Student: I have an antibody Fv and its target, a SirA-like protein from Gammaproteobacteria.

Target: MIIAKTIDAKGLSCPLPLLKAKQGLHQIDAGECVEVLATDAGSVRDFHAFVALTAHVMVEFLEHQDHYRYVIQKA

Starting design: VH: EVQLVESGGGLIQPGGSLRLSCAASGFRFSIYPMSWVRQAPGKGLEWVSVIDIFGNTYYADSVKGRFTISRDNSKNTLYLQMSSLRAEDTAVYYCARNNFIRLQYWGQGTMVTVSS VL: DIQMTQSPFTLSASVGDRVTITCRASQSIGRRLNWYQQKPGKAPKLLIYAVNNLQSGVPSRFSGSESGTDFTLTISSLQPEDFATYYCQQQLLGSITFGQGTKVEIK

Backbone model:
């Protein structure tokens, strides 16, 4: 797993974590990953909806004590 | 610690109905999709149903129209309402927590036997 | 409808052997392929997700790979605790499909 871009979206409200993730995915090559850190619980729903509509794969989803971690692999 | 405990299995006659429950603990229930997977004695795994975090439900063709998956996020409980049961529905029924594309945690299963 | 064809159905091996199990999807599924281990009387256990990512606590002797719609689980040096049944699983287009399983038995 190659994380080509890490996006710190902690403290940002929806839909900003997802929008930044989309921008990051545009900037990387297929097979590479974007890591996103977020605190808004609404980001979980945004990322579920997003991944369901795309060929990208959520390689990691972790609920930490004070944030969520997403790692999305570009198709 | 993530725990999933199934209950409600038993012996039922063909055409009967049965409701399975899965009690979840140790995690935030509402942010994970939840699945039912079954395994007939001596056979492989068969996915039965999933309910996502939005409440959308999906079913295997073999159970469509007969089974209903539901969840109660306030009680951390997943349900499977089974009706019009057939002998081929005889299986151990597992509750599983989805992490997007994977079934990361599984319960120990509850046995459903459909027999005259 | 995505069919997952797993082979072999049964495999006899000795401790220390390299074991390879394959799973073929009937159409492209991308990297949406997971592997599970099940021992008799126990619930399945996730081993590998998204082709080649090891679940926490899974020994490094387990690995996964892909070539097109063919997916492979490899055990580099079989251990006594690895005698079990292995399943591949896909999730695409709102459905979940398992392979038929591969039982790994002691030779």
């Amino acid at each position: 797993m190659i994380i080509a871009k890490t996006i710190d979206a902690k403290g940002l409200s929806c839909p900003l974590p997802l929008l930044k993730a989309k921008q990051g995915l545009h900037q990387i090559d297929a097979g590479e990953c974007v890591e996103v850190l977020a605190t808004d619980a609404g980001s979980v729903r945004d990322f579920h909806a997003f991944v369901a509509l795309t060929a990208h794969v959520m390689v990691e989803f972790l609920e930490h004590q004070d944030h969520y971690r997403y790692v999305i692999q570009k198709a | 610690e993530v725990q999933l405990v199934e209950s409600g299995g038993g012996l039922i006659q063909p055409g009967g109905s049965l409701r399975l429950s899965c009690a979840a603990s140790g995690f935030r229930f509402s942010i994970y999709p939840m699945s039912w997977v079954r395994q007939a004695p001596g056979k492989g795994l068969e996915w039965v149903s999933v309910i996502d975090i939005f409440g959308n439900t999906y079913y295997a063709d073999s159970v469509k129209g007969r089974f209903t998956i539901s969840r109660d996020n306030s009680k951390n409980t997943l349900y499977l309402q089974m009706s019009s049961l057939r002998a081929e529905d005889t299986a151990v029924y597992y509750c599983a927590r989805n992490n997007f594309i994977r079934l990361q945690y599984w319960g120990q299963g509850t046995m459903v036997t459909v027999s005259s | 409808d995505i069919q997952m064809t797993q082979s072999p159905f049964t495999l006899s091996a000795s401790v220390g052997d390299r074991v390879t199990i394959t799973c073929r999807a009937s159409q492209s599924i991308g990297r949406r392929l997971n592997w599970y281990q099940q021992k008799p009387g126990k619930a399945p256990k996730l081993l590998i997700y998204a082709v080649n990512n090891l679940q926490s606590g899974v020994p490094s002797r387990f690995s996964g790979s892909e070539s097109g719609t063919d997916f492979t689980l490899t055990i580099s040096s079989l251990q006594p605790e690895d005698f079990a049944t292995y399943y591949c699983q896909q999730q695409l287009l709102g459905s979940i499909t398992f392979g038929q399983g591969t039982k790994v038995e002691i030779k």

How does the antibody sit?

Tutor: Every structure and effect on binding here comes from computation, not experiment. H: and L: mark the antibody's heavy and light chains, each numbered sequentially, and unprefixed residues are the target's.

The Fv covers a helix and a neighboring strand. H:Ile53 and H:Phe54 lie against the helix around Arg45 and His48, while H:Phe100 reaches between helix and strand. H:Asn99 and H:Arg102 hydrogen-bond to the strand's backbone, and H:Arg102 also pairs with Glu60. The light chain meets Val59, Glu60, Gln73 and the loop from Thr54 to His56.

Student: How does H:Ile31Leu change binding?

Tutor: It leaves predicted binding about as is. In CDR-H1, isoleucine rests on Val44 and Phe61, whereas leucine keeps only Val44. Hydrogen bonds to the strand's backbone also shift. This position seems to tolerate either branched hydrocarbon, and we keep the starting design.

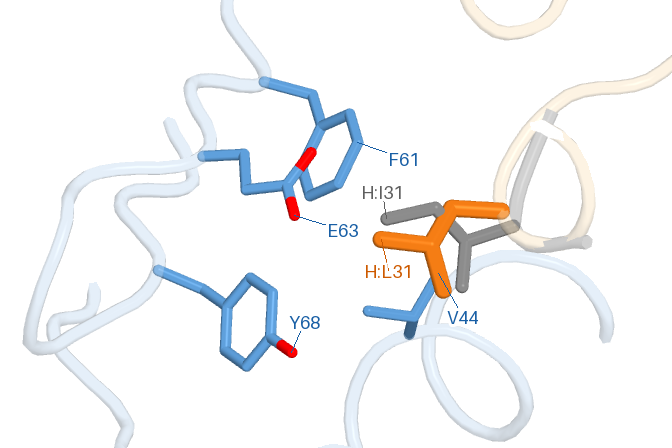
H:Ile31Leu near Val44 and Phe61, with the old side chain gray, the new one orange and target residues blue. Each close-up shows one of several predicted models, with close polar atoms joined by dashes; the text counts only contacts that most of the models share.

Student: Does H:Phe100Leu tighten or loosen the modelled complex?

Tutor: It loosens it greatly. This CDR-H3 phenylalanine nestles among Phe47, His48, Val51, Met58 and Phe61, and with leucine the antibody cannot be placed reliably. A smaller side chain without a flat ring probably fills that largely hydrophobic pocket poorly.

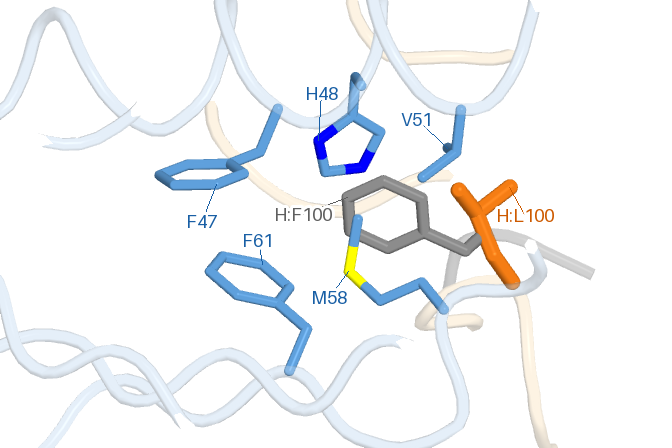
H:Phe100Leu among Phe47, His48, Val51, Met58 and Phe61.

Student: Would you estimate that H:Phe100Trp improves, impairs or maintains binding?

Tutor: It is predicted to impair binding severely. Again the pose is too uncertain to read new contacts from. Tryptophan is aromatic, but its double ring may be too bulky for the space phenylalanine occupies. H:Phe100 stays.

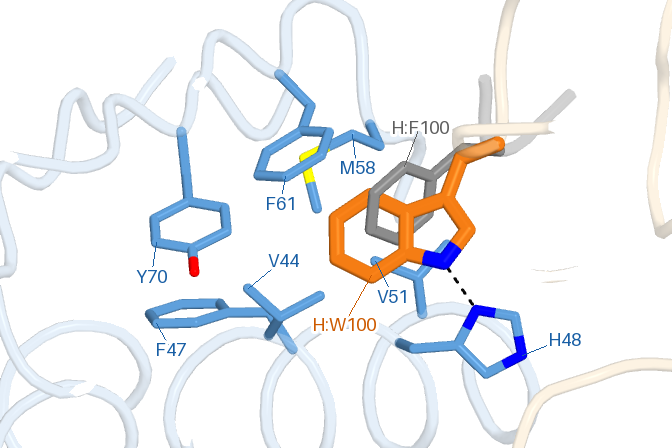
H:Phe100Trp with surrounding target residues, including Phe47, His48, Met58 and Phe61.

Student: Should I expect H:Thr57Ala + L:Leu92Ser to leave binding intact?

Tutor: Expect a large change for the worse. Neither position, in CDR-H2 and CDR-L3 respectively, touches the target consistently before or after. H:Phe100 loses Phe47 and H:Ile101 picks up Met58, hinting that CDR-H3 shifts, but this variant cannot say which substitution is responsible.

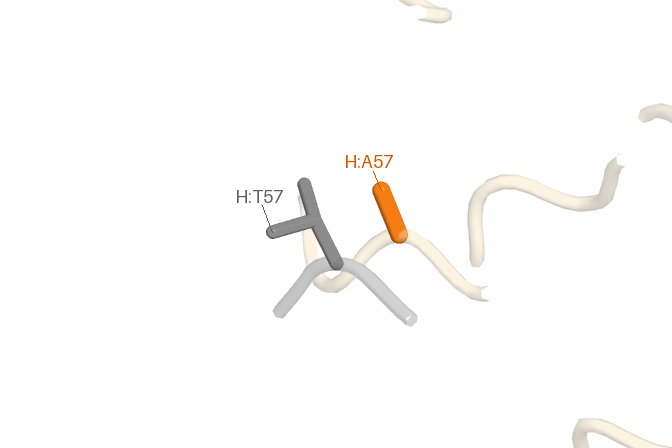
H:Thr57Ala, with no target residue close enough to draw.

Student: I'm deciding whether to order H:Arg28Thr. Does it bind better or worse than the best design so far?

Tutor: Better, by prediction. The CDR-H1 arginine lies against Glu63, forms a salt bridge with it and hydrogen-bonds to Tyr68. Threonine makes just a hydrogen bond to Glu63. Fewer contacts do not explain a gain, though a short side chain may cost less to hold still than a long, flexible one. This becomes the best design so far.

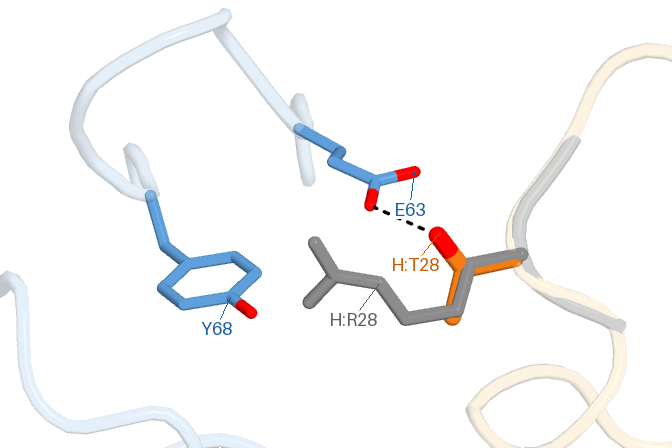
H:Arg28Thr beside Glu63 and Tyr68.

Student: What does L:Arg32Met + L:Asn53Val do to binding?

Tutor: It sharply erodes predicted binding and leaves no trustworthy pose. L:Arg32, in CDR-L1, hydrogen-bonds to the backbone of Thr54 and His56, which methionine's side chain cannot do. L:Asn53, in CDR-L2, only grazes Met1 and Val59. That makes the arginine the likelier loss, but the two effects are not separated.

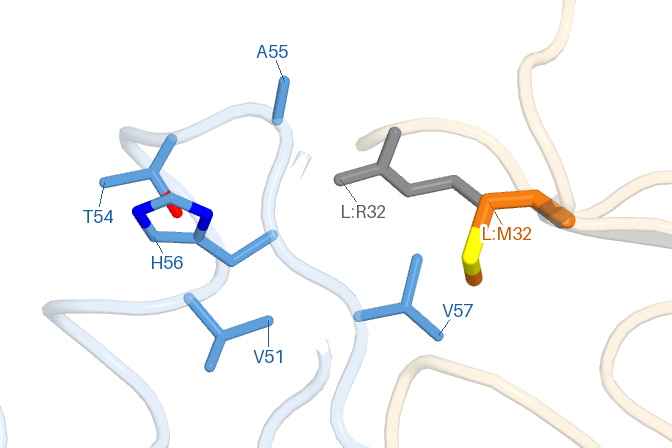
L:Arg32Met laid onto the earlier design's pose, near Thr54, Ala55 and His56.

Student: In the model, is the complex tighter or looser with H:Asn98Leu?

Tutor: The modelled complex is tighter. Neither asparagine nor leucine makes a lasting target contact from this CDR-H3 position. However, H:Phe100 regains a contact with Val51 that it had in the starting design. Leucine may help settle the loop that presents the ring. We carry it forward alongside H:Thr28.

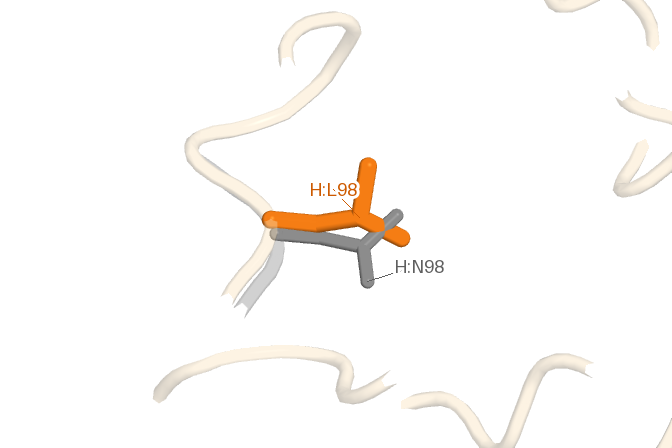
H:Asn98Leu, with no target residue within drawing range.

Student: What is your estimate for L:Gln91Lys + L:Leu92Gln?

Tutor: It likely improves binding, according to the prediction. These CDR-L3 positions have no stable contact with the target in either form, so contacts offer no explanation, and neither substitution can take the credit alone. Both join the best design so far.

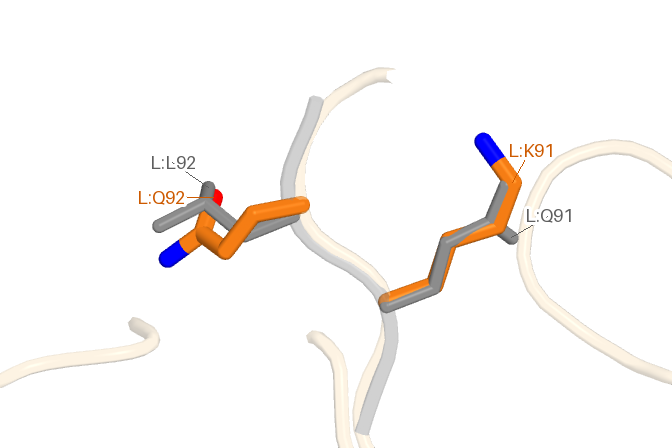
L:Gln91Lys + L:Leu92Gln, with no target residue near enough to show.

Student: Should L:Arg32Gln leave binding intact or change it?

Tutor: Expect it to change binding for the worse. Arginine hydrogen-bonds to the backbone of Thr54 and His56 and leans on Ala55. Glutamine gives up all of that and rests on Val57. Although it can donate hydrogen bonds, it probably lacks the reach and positive charge that suit backbone carbonyls just past a helix end. We keep L:Arg32.

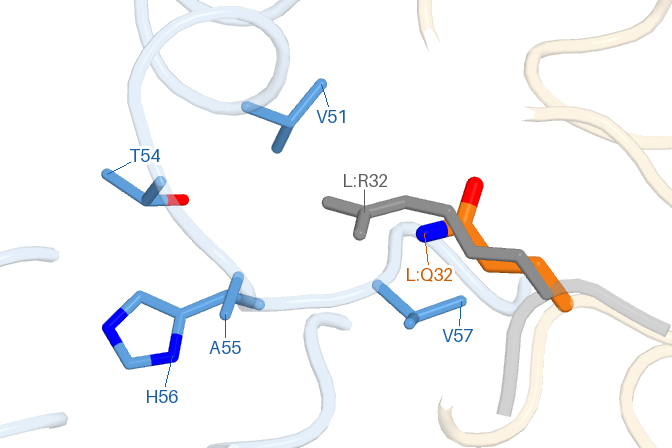
L:Arg32Gln beside the target stretch from Thr54 to Val57.

Student: Suppose I order H:Phe100Trp on the best design so far. Is binding better or worse?

Tutor: Much worse, in the prediction. This time the contacts can be read. Tryptophan keeps His48, Val51 and Met58 and adds Ala52, but loses Phe47 and Phe61, while H:Ile53 loses Val44. The larger ring appears to sit farther along the helix, away from the pocket's two phenylalanines.

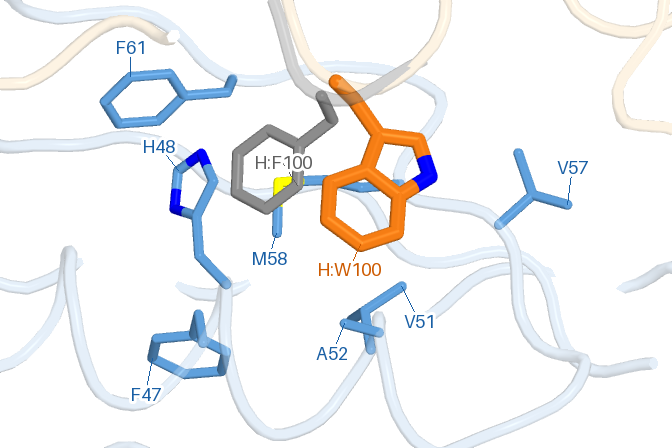
H:Phe100Trp with Phe47, His48, Val51, Ala52, Met58 and Phe61.

Student: Briefly, how does L:Tyr49His affect binding?

Tutor: Predicted binding stays about the same. This framework tyrosine lies against Val59 and Glu60 and hydrogen-bonds to Glu60. Histidine still touches Val59 and hydrogen-bonds to its backbone instead. One polar ring seems able to stand in for the other, but without a gain we retain tyrosine.

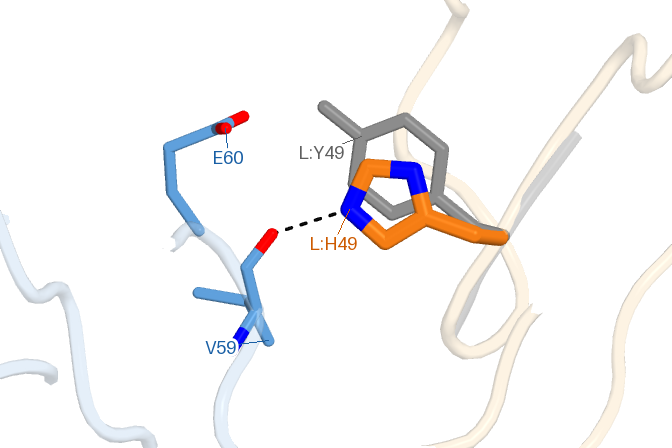
L:Tyr49His next to Val59 and Glu60.

Student: Does H:Ile101Leu + L:Arg32Ile tighten or loosen the complex?

Tutor: It loosens the modelled complex. H:Ile101, in CDR-H3, only brushes Val57, as does its replacement. L:Ile32 also just skims Val57, with the arginine's hydrogen bonds and Ala55 contact gone. Elsewhere, H:Phe100 loses Phe47 and H:Tyr32 gains a hydrogen bond to Glu63. The drop fits the glutamine result at L:Arg32, though H:Ile101Leu may contribute.

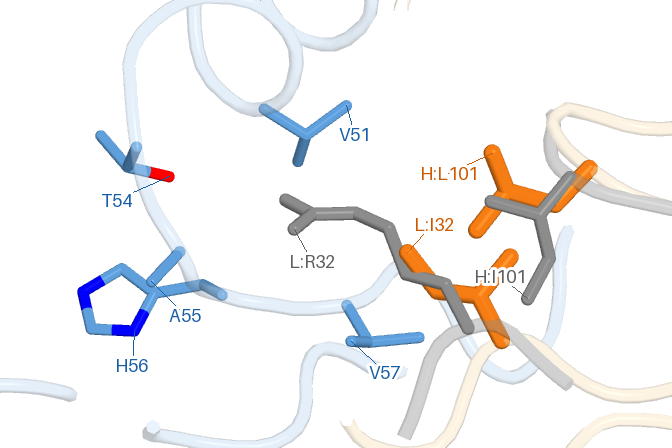
H:Ile101Leu + L:Arg32Ile near Val51 and the stretch from Thr54 to Val57.

Student: Is H:Phe100Ile + L:Tyr49His likely to improve, impair or maintain binding?

Tutor: It is expected to impair binding greatly. Isoleucine holds His48 and Met58 but loses Phe47, Val51 and Phe61, and H:Ile53 slips off Val44. L:His49 makes the same contacts as when it was tolerated alone, so the poorly filled pocket is the probable cause.

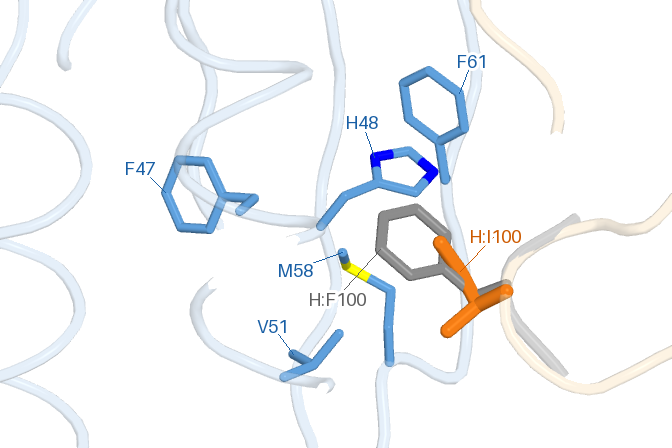
H:Phe100Ile amid Phe47, His48, Val51, Met58 and Phe61.

Student: Should I expect H:Thr57Ala on its own to change binding?

Tutor: Expect binding to stay essentially intact. Neither side chain engages the target consistently, and we keep threonine. This points to L:Leu92Ser, or the combination, as the source of the earlier drop, although the design has changed since then.

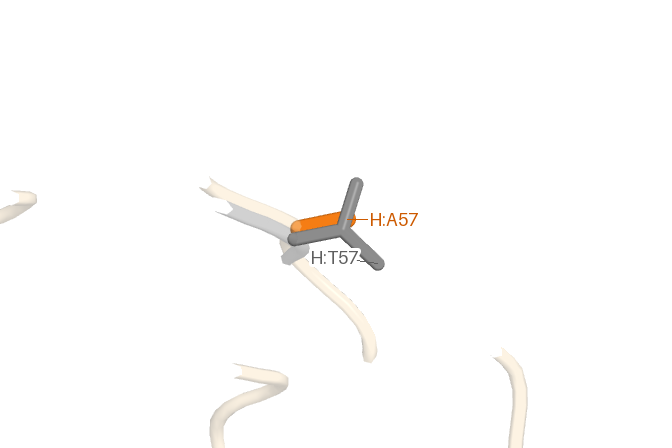
H:Thr57Ala, with no target residue close enough to appear.

Student: If I order H:Ile53Met, will it bind better or worse than the best design so far?

Tutor: Worse; predicted binding drops. This CDR-H2 isoleucine covers Val44, Arg45 and His48, with a backbone hydrogen bond to Arg45. Methionine retains only His48. H:Ile31 also loses Phe61 and H:Phe54 loses Ala49, although H:Tyr32 gains a hydrogen bond to Glu63. A compact, branched side chain seems to seat the loop on the helix better than a long, flexible one.

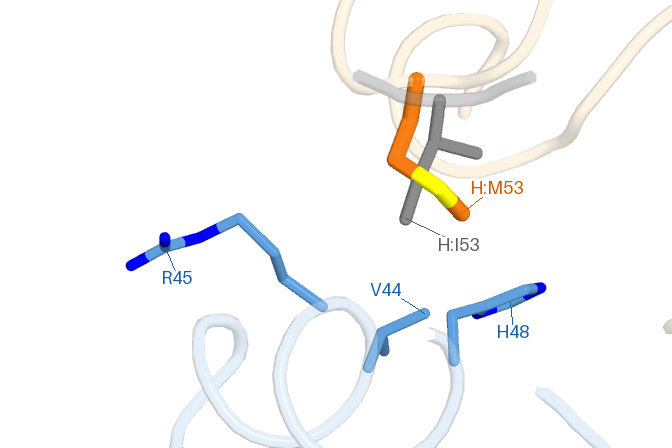
H:Ile53Met beside Val44, Arg45 and His48.

Student: How does H:Tyr32Gly + L:Arg32Tyr change binding?

Tutor: It erodes predicted binding heavily. H:Tyr32 rests on Phe61, a contact that glycine gives up. L:Tyr32 hydrogen-bonds to the backbone of Ala55 and His56 and touches Val57, so it only partly imitates arginine. Meanwhile H:Pro33 loses His48, H:Ile53 loses Val44 and H:Phe100 loses Phe47. The heavy chain's hold seems to slacken broadly, but we cannot divide the blame between the substitutions.

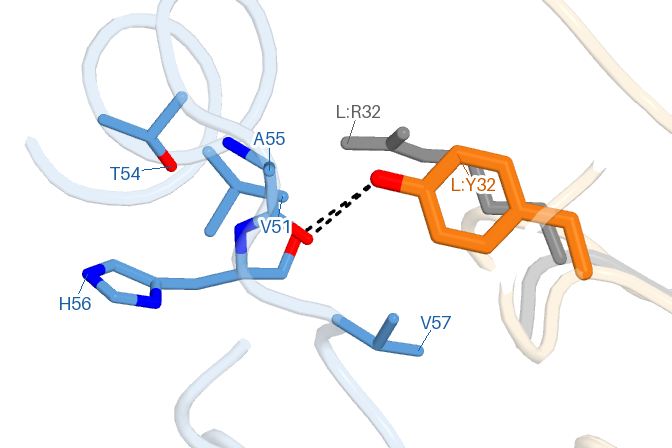
L:Arg32Tyr near Thr54, Ala55, His56 and Val57.

Student: Which design comes out best overall?

Tutor: The one carrying H:Arg28Thr + H:Asn98Leu + L:Gln91Lys + L:Leu92Gln. It is predicted to bind far better than the start, with a confidently modelled interface.

Final design: VH: EVQLVESGGGLIQPGGSLRLSCAASGFTFSIYPMSWVRQAPGKGLEWVSVIDIFGNTYYADSVKGRFTISRDNSKNTLYLQMSSLRAEDTAVYYCARLNFIRLQYWGQGTMVTVSS VL: DIQMTQSPFTLSASVGDRVTITCRASQSIGRRLNWYQQKPGKAPKLLIYAVNNLQSGVPSRFSGSESGTDFTLTISSLQPEDFATYYCQQKQLGSITFGQGTKVEIK

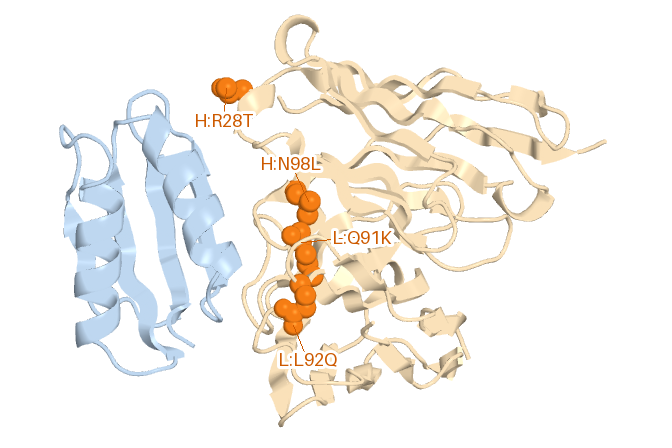
The whole final complex, with the target pale blue, the binder pale orange and side chains that differ from the start as orange spheres.

Student: So what does this target want from a binder?

Tutor: The predictions favor phenylalanine at H:100, filling the pocket between helix and strand, and isoleucine at H:53, against the helix beside H:Phe54. They favor arginine at L:32, reaching the backbone of Thr54 and His56. The best design also keeps H:Tyr32 and H:Asn99 on Phe61 and H:Arg102 paired with Glu60, though none of these was changed alone.

There is more latitude at H:31, which accepts isoleucine or leucine, and L:49, which accepts tyrosine or histidine. Near Glu63, a small polar threonine at H:28 is preferred to arginine despite the lost salt bridge. Positions off the contact surface matter too, with H:Leu98 and the pair L:Lys91 and L:Gln92 both favored.

The predictions argue against smaller aliphatic side chains or tryptophan at H:100, methionine at H:53 and giving up L:Arg32. They also suggest caution with glycine at H:32 and serine at L:92, each seen only in a pair that fared much worse.